# Side-chain preferences of a minibinder against a Bacillota Ada domain protein

The target was an Ada DNA repair metal-binding domain-containing protein from Bacillota, and the sequence used may represent a single domain of it. Its binding site comprised two helical segments and the adjoining loops, with a mixture of nonpolar, acidic and basic side chains.

Target sequence: MHRKQRKERIMTQEEKIEICQRRDKSYTGKFYLAVKSTKIVCNPGCSSKVPSEKNMVFYDMLEEVLADGYRLCKICMKEMWRQ

Starting sequence of the 76-residue minibinder: SRRLVREFRRAFRQFVAQVHANGGRDAYDAGMVAEAFRLILHRLQHGSRLQQRRGRRLLRRLIRRTRRLLAEARAQ

Computed backbone of the complex, before any changes:
Amino acid sequence: MHRKQRKERIMTQEEKIEICQRRDKSYTGKFYLAVKSTKIVCNPGCSSKVPSEKNMVFYDMLEEVLADGYRLCKICMKEMWRQ
Amino acid sequence: SRRLVREFRRAFRQFVAQVHANGGRDAYDAGMVAEAFRLILHRLQHGSRLQQRRGRRLLRRLIRRTRRLLAEARAQ
């Protein structure tokens, strides 16, 4: 049964996992993939190895991820560390 | 939020000084803390009331993390 038809709906965890597995760069800035095992935060379209689902944590705001001690990915987020 | 910003800056200055005393060990962590603070400060200055509330919550978390990093750096 379909629950709710908002024009702009909240993405589920399963949707975010699938977006990251297909490395969809169009979601850059829409959410962030934090990898628990490495403590690295990536954009959804990062070219590096996709982690296992159990190690995926999703954040909406970059400062939240950084406040939790994650490090910026040197591959997909290098424009952030340049500043 | 002026008090929180002062509290953060004091802790961060101590951490950066300790990073220099340790020969640059943990300099990457100092960079990440600085970037997080920059983003949080922007929300405090330019955000909606909700974003500002969330920003203050995050700043309190960042202060705690910065103090933990300082304590760890001092133990080296």
């Amino acid at each position: 049964m379909h629950r709710k038809q908002r024009k702009e709906r909240i993405m589920t965890q399963e949707e975010k996992i699938e977006i990251c597995q297909r490395r969809d760069k169009s979601y850059t800035g829409k959410f962030y993939l934090a990898v628990k095992s490495t403590k690295i935060v990536c954009n959804p379209g990062c070219s590096s190895k996709v982690p296992s689902e159990k190690n995926m944590v999703f954040y909406d705001m970059l400062e939240e991820v950084l406040a939790d001690g994650y490090r910026l990915c040197k591959i997909c987020m290098k424009e952030m560390w340049r500043q | 939020s002026r008090r929180l910003v002062r509290e953060f800056r004091r802790a961060f200055r101590q951490f950066v000084a300790q990073v220099h005393a340790n020969g640059g060990r943990d300099a990457y962590d100092a960079g990440m803390v600085a970037e997080a603070f920059r983003l949080i400060l922007h929300r405090l200055q330019h955000g909606s009331r909700l974003q500002q509330r969330r920003g203050r919550r995050l700043l309190r978390r960042l202060i705690r993390r910065t103090r933990r990093l300082l304590a760890e750096a001092r133990a080296q």

All structures and outcomes described here were computed, and none was tested experimentally.

In the starting model, the binder met the target with its second and third helices. Helix 2 ran from the target's R71 and L72, past L66, to M61 and E63, while helix 3 lay along the target from M61 to G69. Each candidate was compared with the parent sequence, meaning the best design up to that point, and a mutation was carried forward only if it improved on that parent.

## Positions facing the target helix from L62 to D68

The first candidate carried E35D in binder helix 2, and its predicted binding was much weaker. The original glutamate had rested against target L66, whereas the aspartate variant could not be placed reliably on the target. Aspartate keeps the charge but has one methylene less, so it may have withdrawn the nonpolar portion of the side chain that reached the leucine.

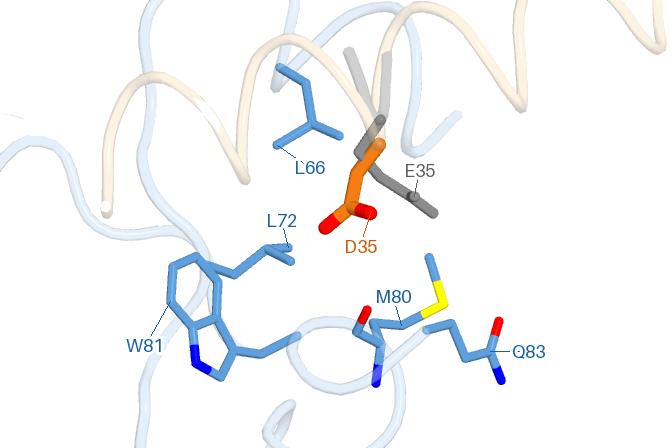
E35D is shown with target L66, L72, M80, W81 and Q83, with the old side chain in gray, the new one in orange and target residues in blue. The close-ups each come from a single predicted structure, whose polar contacts are dashed; the text follows the consensus of the predictions, so the two can differ.

I40Y, further along the same helix, was computed to be highly unfavorable. Isoleucine had lain against target E63, but with tyrosine no dependable model of the complex emerged. The larger, rigid ring may have been difficult to accommodate beside the target helix.

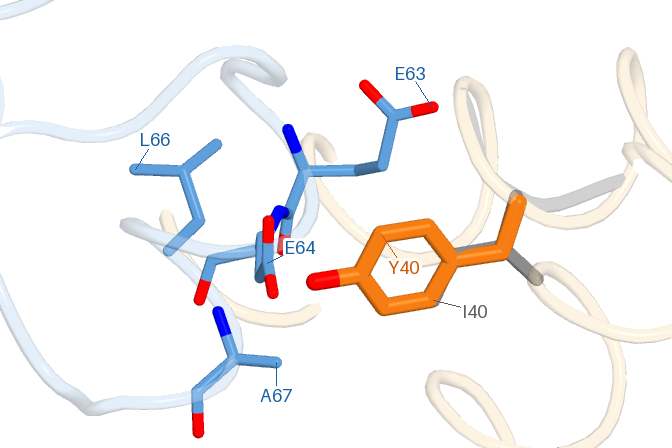
The I40Y variant is overlaid on the earlier design's pose, near target E63, E64, L66 and A67.

In binder helix 3, L58R produced a large predicted loss. Leucine had contacted target E64, and the arginine variant had no well-defined binding arrangement. Although arginine might seem a natural partner for glutamate, the result suggested that nonpolar packing mattered more here than an opposite charge.

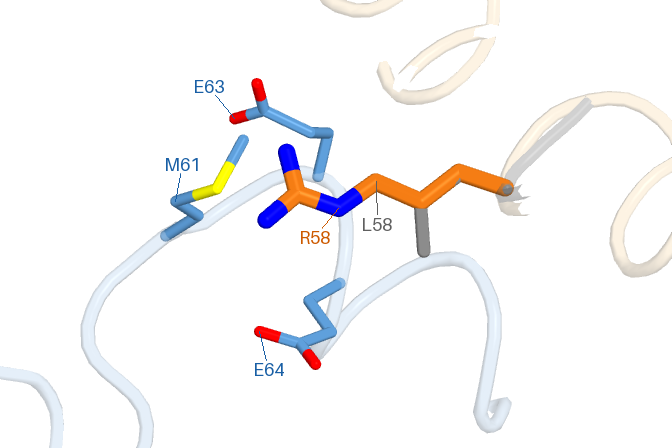
The L58R variant is superimposed on the earlier design's pose, beside target M61, E63 and E64.

The candidate with A36M in helix 2 was expected to be a far weaker binder. The alanine methyl group had sat against target L66, while methionine left the binder's placement uncertain. There were therefore no new contacts from which to read a cause, and the starting design remained the parent sequence.

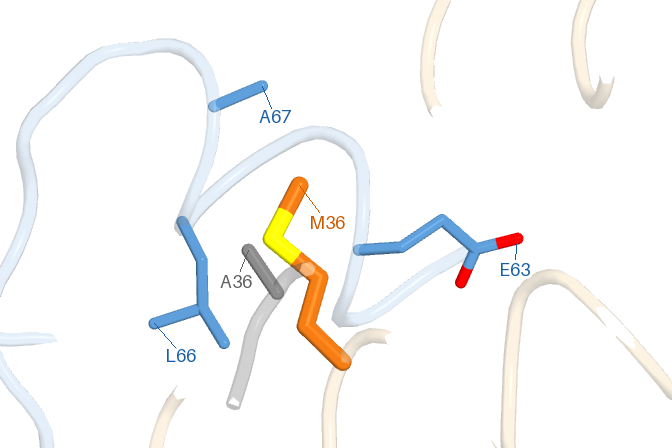
A36M is shown beside target E63, L66 and A67.

## Helix 2 and the surface around target L66

With E35I, predicted binding was much stronger. Where glutamate had touched only target L66, isoleucine also reached L72 and M80. These residues form a nonpolar patch, which probably suited a branched hydrocarbon better than a carboxylate that is costly to remove from water. Nearby, binder M32 gained a contact with target R71 and binder L39 with target M80, although the salt bridge from binder R54 to target E64 was lost. This candidate became the parent sequence.

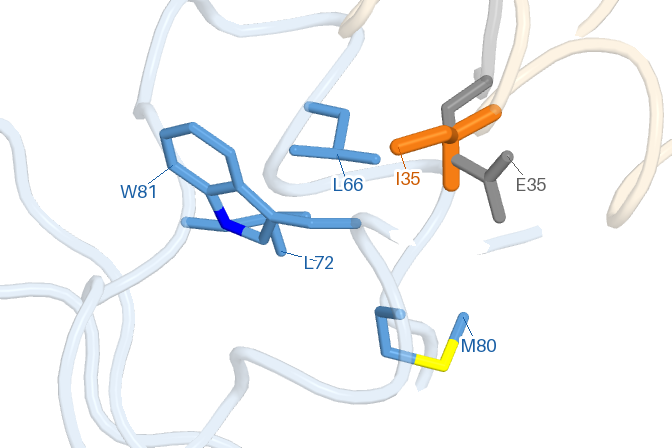
E35I is shown among target L66, L72, M80 and W81.

One helical turn away, L39I was predicted to be damaging. Both isomers contacted target L62 and E63, but isoleucine no longer reached M80, and binder R43 lost its contact with target M61. Moving the branch closer to the backbone apparently reduced the reach of the side chain, even though its size and nonpolar character were unchanged.

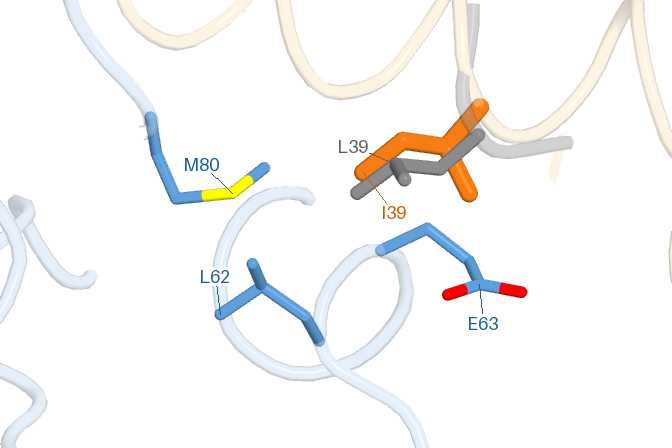
L39I is shown with target L62, E63 and M80.

A36Y resulted in a large predicted loss. Alanine had touched only target L66, whereas tyrosine lay against E63, L66 and A67 and formed hydrogen bonds to the backbone of E63 and A67. Binder R54 also gained a salt bridge to target E64, and binder R61 a hydrogen bond to the backbone of target A67. However, binder I35, I40 and R54 lost their contacts with target L66, E63 and M61, respectively. The ring seems to have made its own interactions at the expense of the surrounding fit.

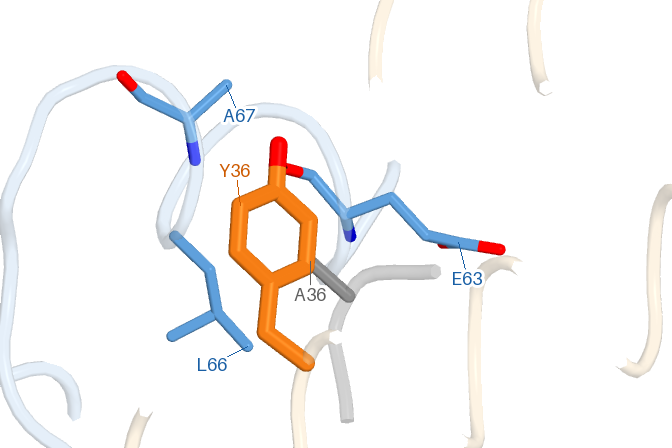
A36Y is shown next to target E63, L66 and A67.

At the same position, A36S was computed to be unfavorable. Serine preserved the contact with target L66. Binder R43 gained packing against target E63 and binder R54 a salt bridge to target E64, while binder L58 lost a contact it had made with target M61 in the parent. One plausible cost was the placement of a polar hydroxyl against a leucine, with no hydrogen bond to the target in return.

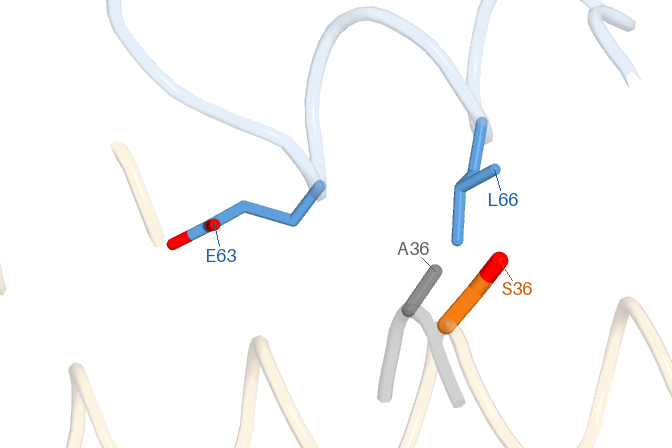
A36S is shown with target E63 and L66.

A36L was predicted to be tolerated, with no clear change in binding. Leucine extended the contact from target L66 to E63 and A67, and binder R38, R43 and Q51 gained interactions with the target's M80 backbone, E63 and M61, respectively. In exchange, binder I35 parted from target L66, binder I40 from target E63, and binder Y28 lost its hydrogen bond to the target L72 backbone. These changes may have offset one another. Size alone did not explain the preferences of position 36, and alanine was retained.

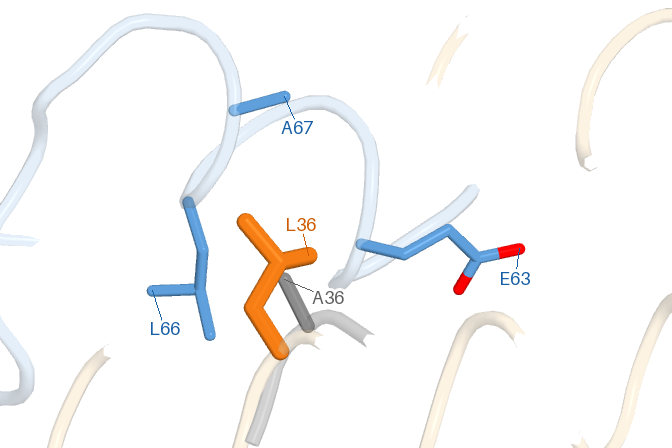
A36L is shown alongside target E63, L66 and A67.

Predicted binding was much weaker for I35F. Phenylalanine touched target L66, L72 and M80 just as isoleucine had, but binder L39 lost its contact with target M80. Since that contact had also disappeared with L39I, the ring may have disturbed useful packing by its neighbor. Nonpolar character alone appeared insufficient at position 35.

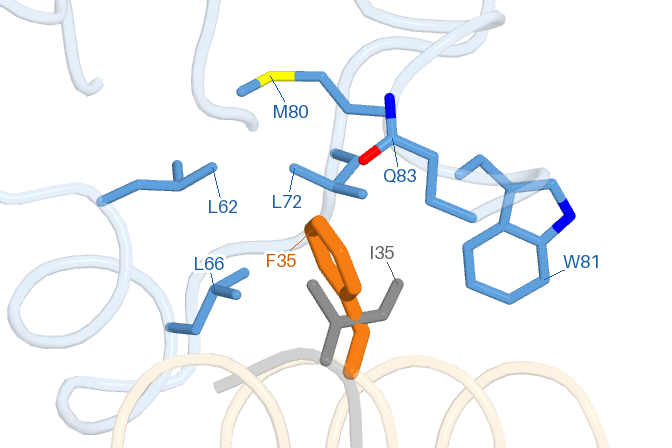
I35F is shown among target L62, L66, L72, M80, W81 and Q83.

## Helix 3 along target M61 to G69

L58R was examined again, now in the parent sequence containing E35I, and was predicted to be severely damaging. In this parent, leucine lay against target M61, E63 and E64, but arginine once more yielded no reliable complex. The revised packing on helix 2 evidently could not compensate for a long, charged side chain here.

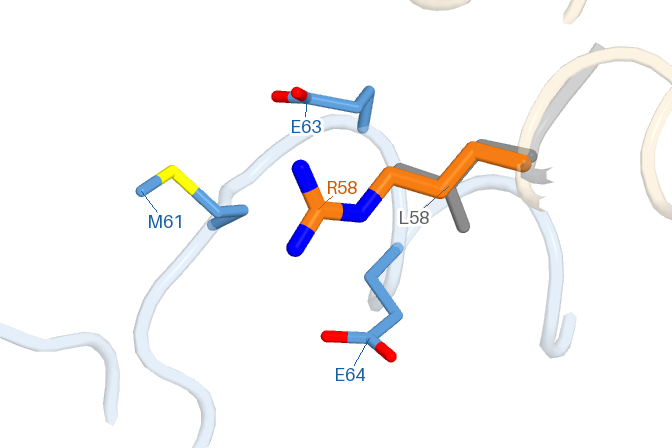
L58R is shown beside target M61, E63 and E64.

The L58Y candidate was expected to be a much weaker binder. Leucine's contacts with target M61, E63 and E64 gave way to an unresolved binding arrangement. Tyrosine is uncharged, so its bulk, its hydroxyl or both may have been responsible.

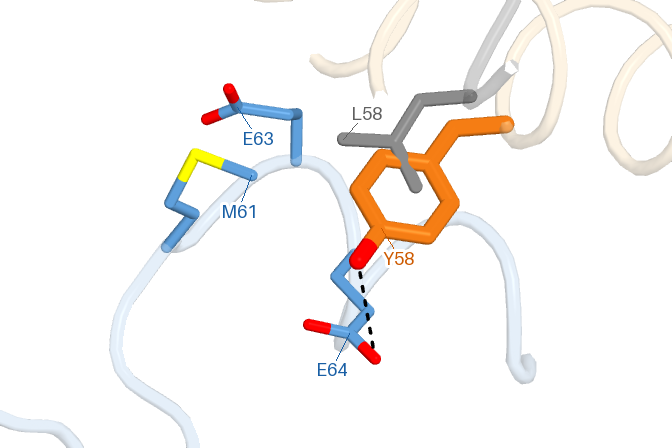
L58Y is shown with target M61, E63 and E64.

L58F, which supplied the ring without the hydroxyl, was computed to be strongly unfavorable. Phenylalanine contacted target M61, E63 and E64 as leucine had, so the contacts did not explain the loss. Taken with the tyrosine result, it suggested that a large, flat ring was a poor match for this space.

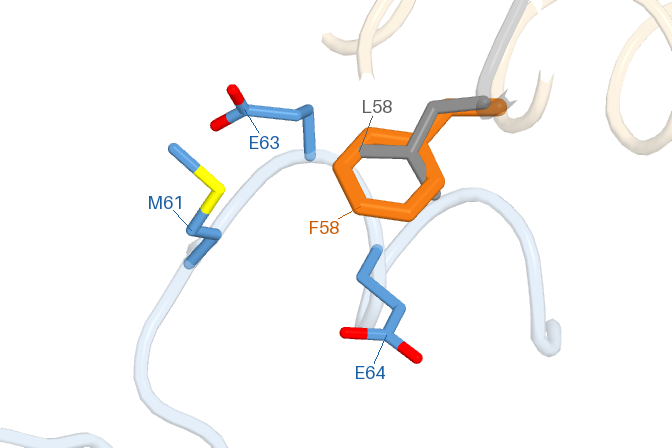
L58F is shown near target M61, E63 and E64.

Further along helix 3, R65Y left predicted binding essentially unchanged. Arginine had touched target A67 in the parent, and tyrosine kept that contact while adding G69. Binder M32 also gained a contact with target L66. Either side chain could apparently cover these small residues at the end of the target helix, and the mutation was not carried forward.

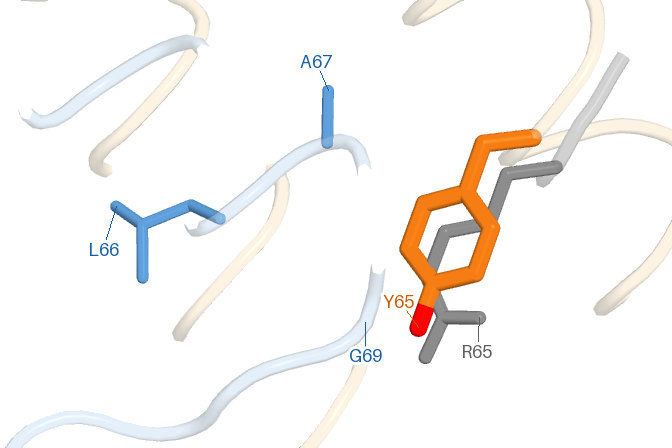
R65Y is shown beside target L66, A67 and G69.

## The two ends of helix 2

Y28E, near the beginning of binder helix 2, was predicted to be advantageous. Tyrosine had rested against target R71 and W81 and formed a hydrogen bond to the L72 backbone. Glutamate gave up that bond, stayed in contact with W81, and formed salt bridges with target R71 and K74. Pairing a negative charge with this basic loop probably outweighed the loss of the ring. Y28E joined E35I in the parent sequence.

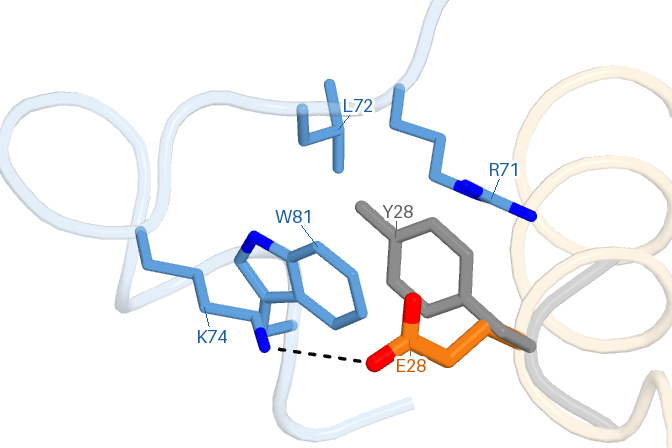
Y28E is shown with target R71, L72, K74 and W81.

At the other end of the helix, H46S was computed to be neutral. Neither histidine nor serine made a persistent contact with the target, consistent with a position outside the interface. Binder A36 gained a contact with target E63 without evident benefit, and histidine was kept.

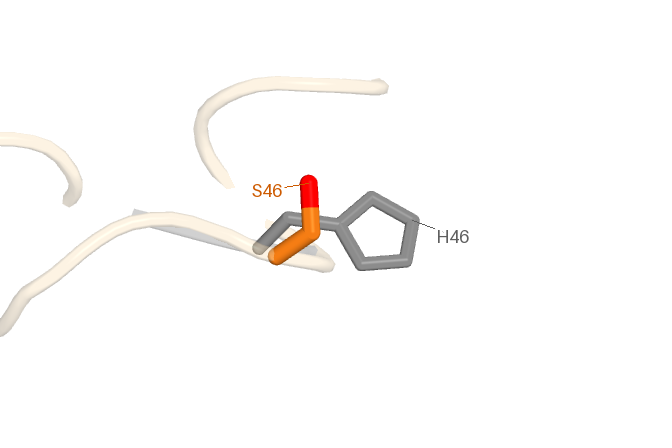
H46S is shown with no target residue close enough to be drawn.

## Helix 3 beside target E64, and the amino terminus

L58V gave a predicted gain. Valine retained leucine's contacts with target E63 and E64 but no longer touched M61. Meanwhile, binder A36 came into contact with target E63, and binder R57 formed a salt bridge with target E64. The smaller side chain may have let the helices settle closer to the target, an interpretation consistent with the predicted losses for arginine and the aromatic residues. L58V was added to the parent sequence.

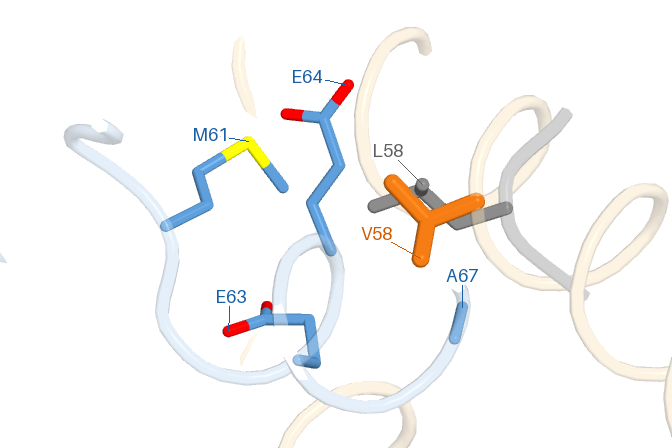
L58V is shown beside target M61, E63, E64 and A67.

For V58E, predicted binding was far weaker. Valine had fitted against target E63 and E64, whereas the glutamate variant could not be positioned with any certainty. Repulsion from those acidic residues was a likely contributor. Because arginine had also been unfavorable in the predictions, the broader preference appeared to be for a compact, uncharged side chain.

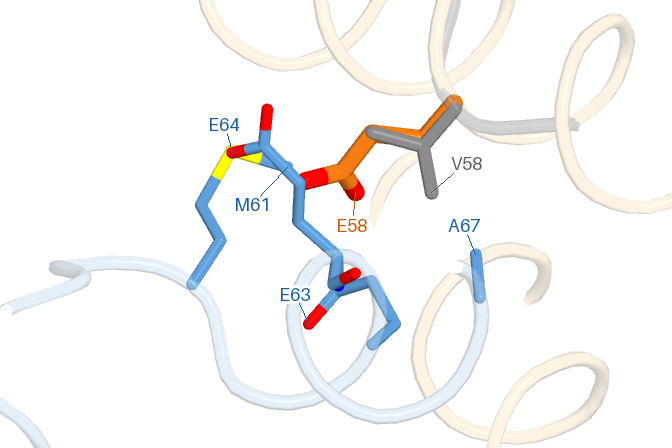
The V58E variant is overlaid on the earlier design's pose, near target M61, E63, E64 and A67.

S1D, in the loop at the binder's amino terminus, was predicted to be tolerated but offered no advantage. Neither serine nor aspartate engaged the target consistently. The salt bridge between binder R57 and target E64 disappeared, which suggested that this pairing was not essential. Serine was retained.

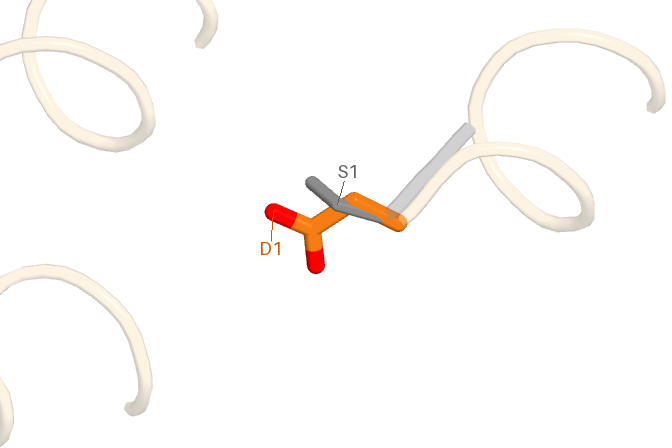
S1D is shown without target residues, as none lies near enough to be drawn.

## The interface as a whole

The best design of the series was Y28E/E35I/L58V. It was expected to be a much stronger binder than the starting design, and its interface was modelled with confidence.

Final sequence: SRRLVREFRRAFRQFVAQVHANGGRDAEDAGMVAIAFRLILHRLQHGSRLQQRRGRRVLRRLIRRTRRLLAEARAQ

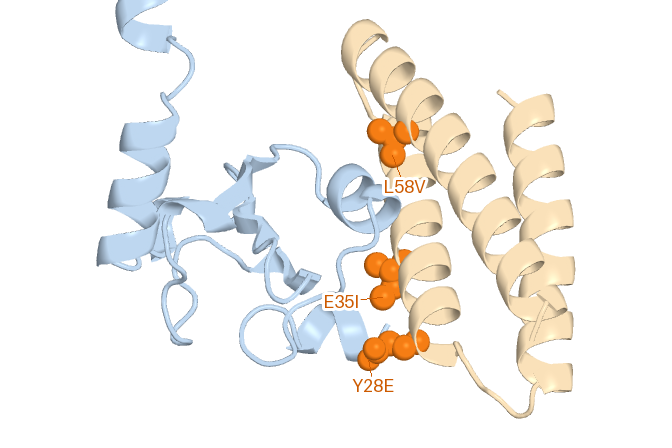
The whole final complex is shown with the target in pale blue, the binder in pale orange and the side chains that differ from the start as orange spheres.

The predictions favored a nonpolar center on binder helix 2, covering target L62, L66, L72 and M80. Isoleucine at binder position 35 brought the largest predicted gain and was preferred to acidic residues and phenylalanine. Leucine was preferred to isoleucine at 39, and isoleucine to tyrosine at 40. Position 36 accepted alanine or leucine, but disfavored serine, tyrosine and, in the starting background, methionine. On helix 3, position 58 favored a compact aliphatic residue, with valine ahead of leucine, and aromatic rings and charges of either sign were best avoided. Binder M32 against target R71, L72 and W81, and binder L62 against target A67, added further packing, although neither was varied.

Around this center, the predictions favored complementary charge, most directly with glutamate at binder position 28 facing target R71 and K74. On the acidic side, the final model paired binder R43 with target E63, binder R54 with target D60, binder R57 with target E64, and binder R61 with target E64 and D68, while binder R38 formed a hydrogen bond to the target Q83 backbone. These arginines were not mutated, so their individual importance remained unknown. Binder positions 1, 46 and 65 were indifferent to the mutations examined. Overall, the predictions favored closely fitting aliphatic side chains in the middle of the interface and salt bridges around it, and did not reward larger residues merely for touching more of the target.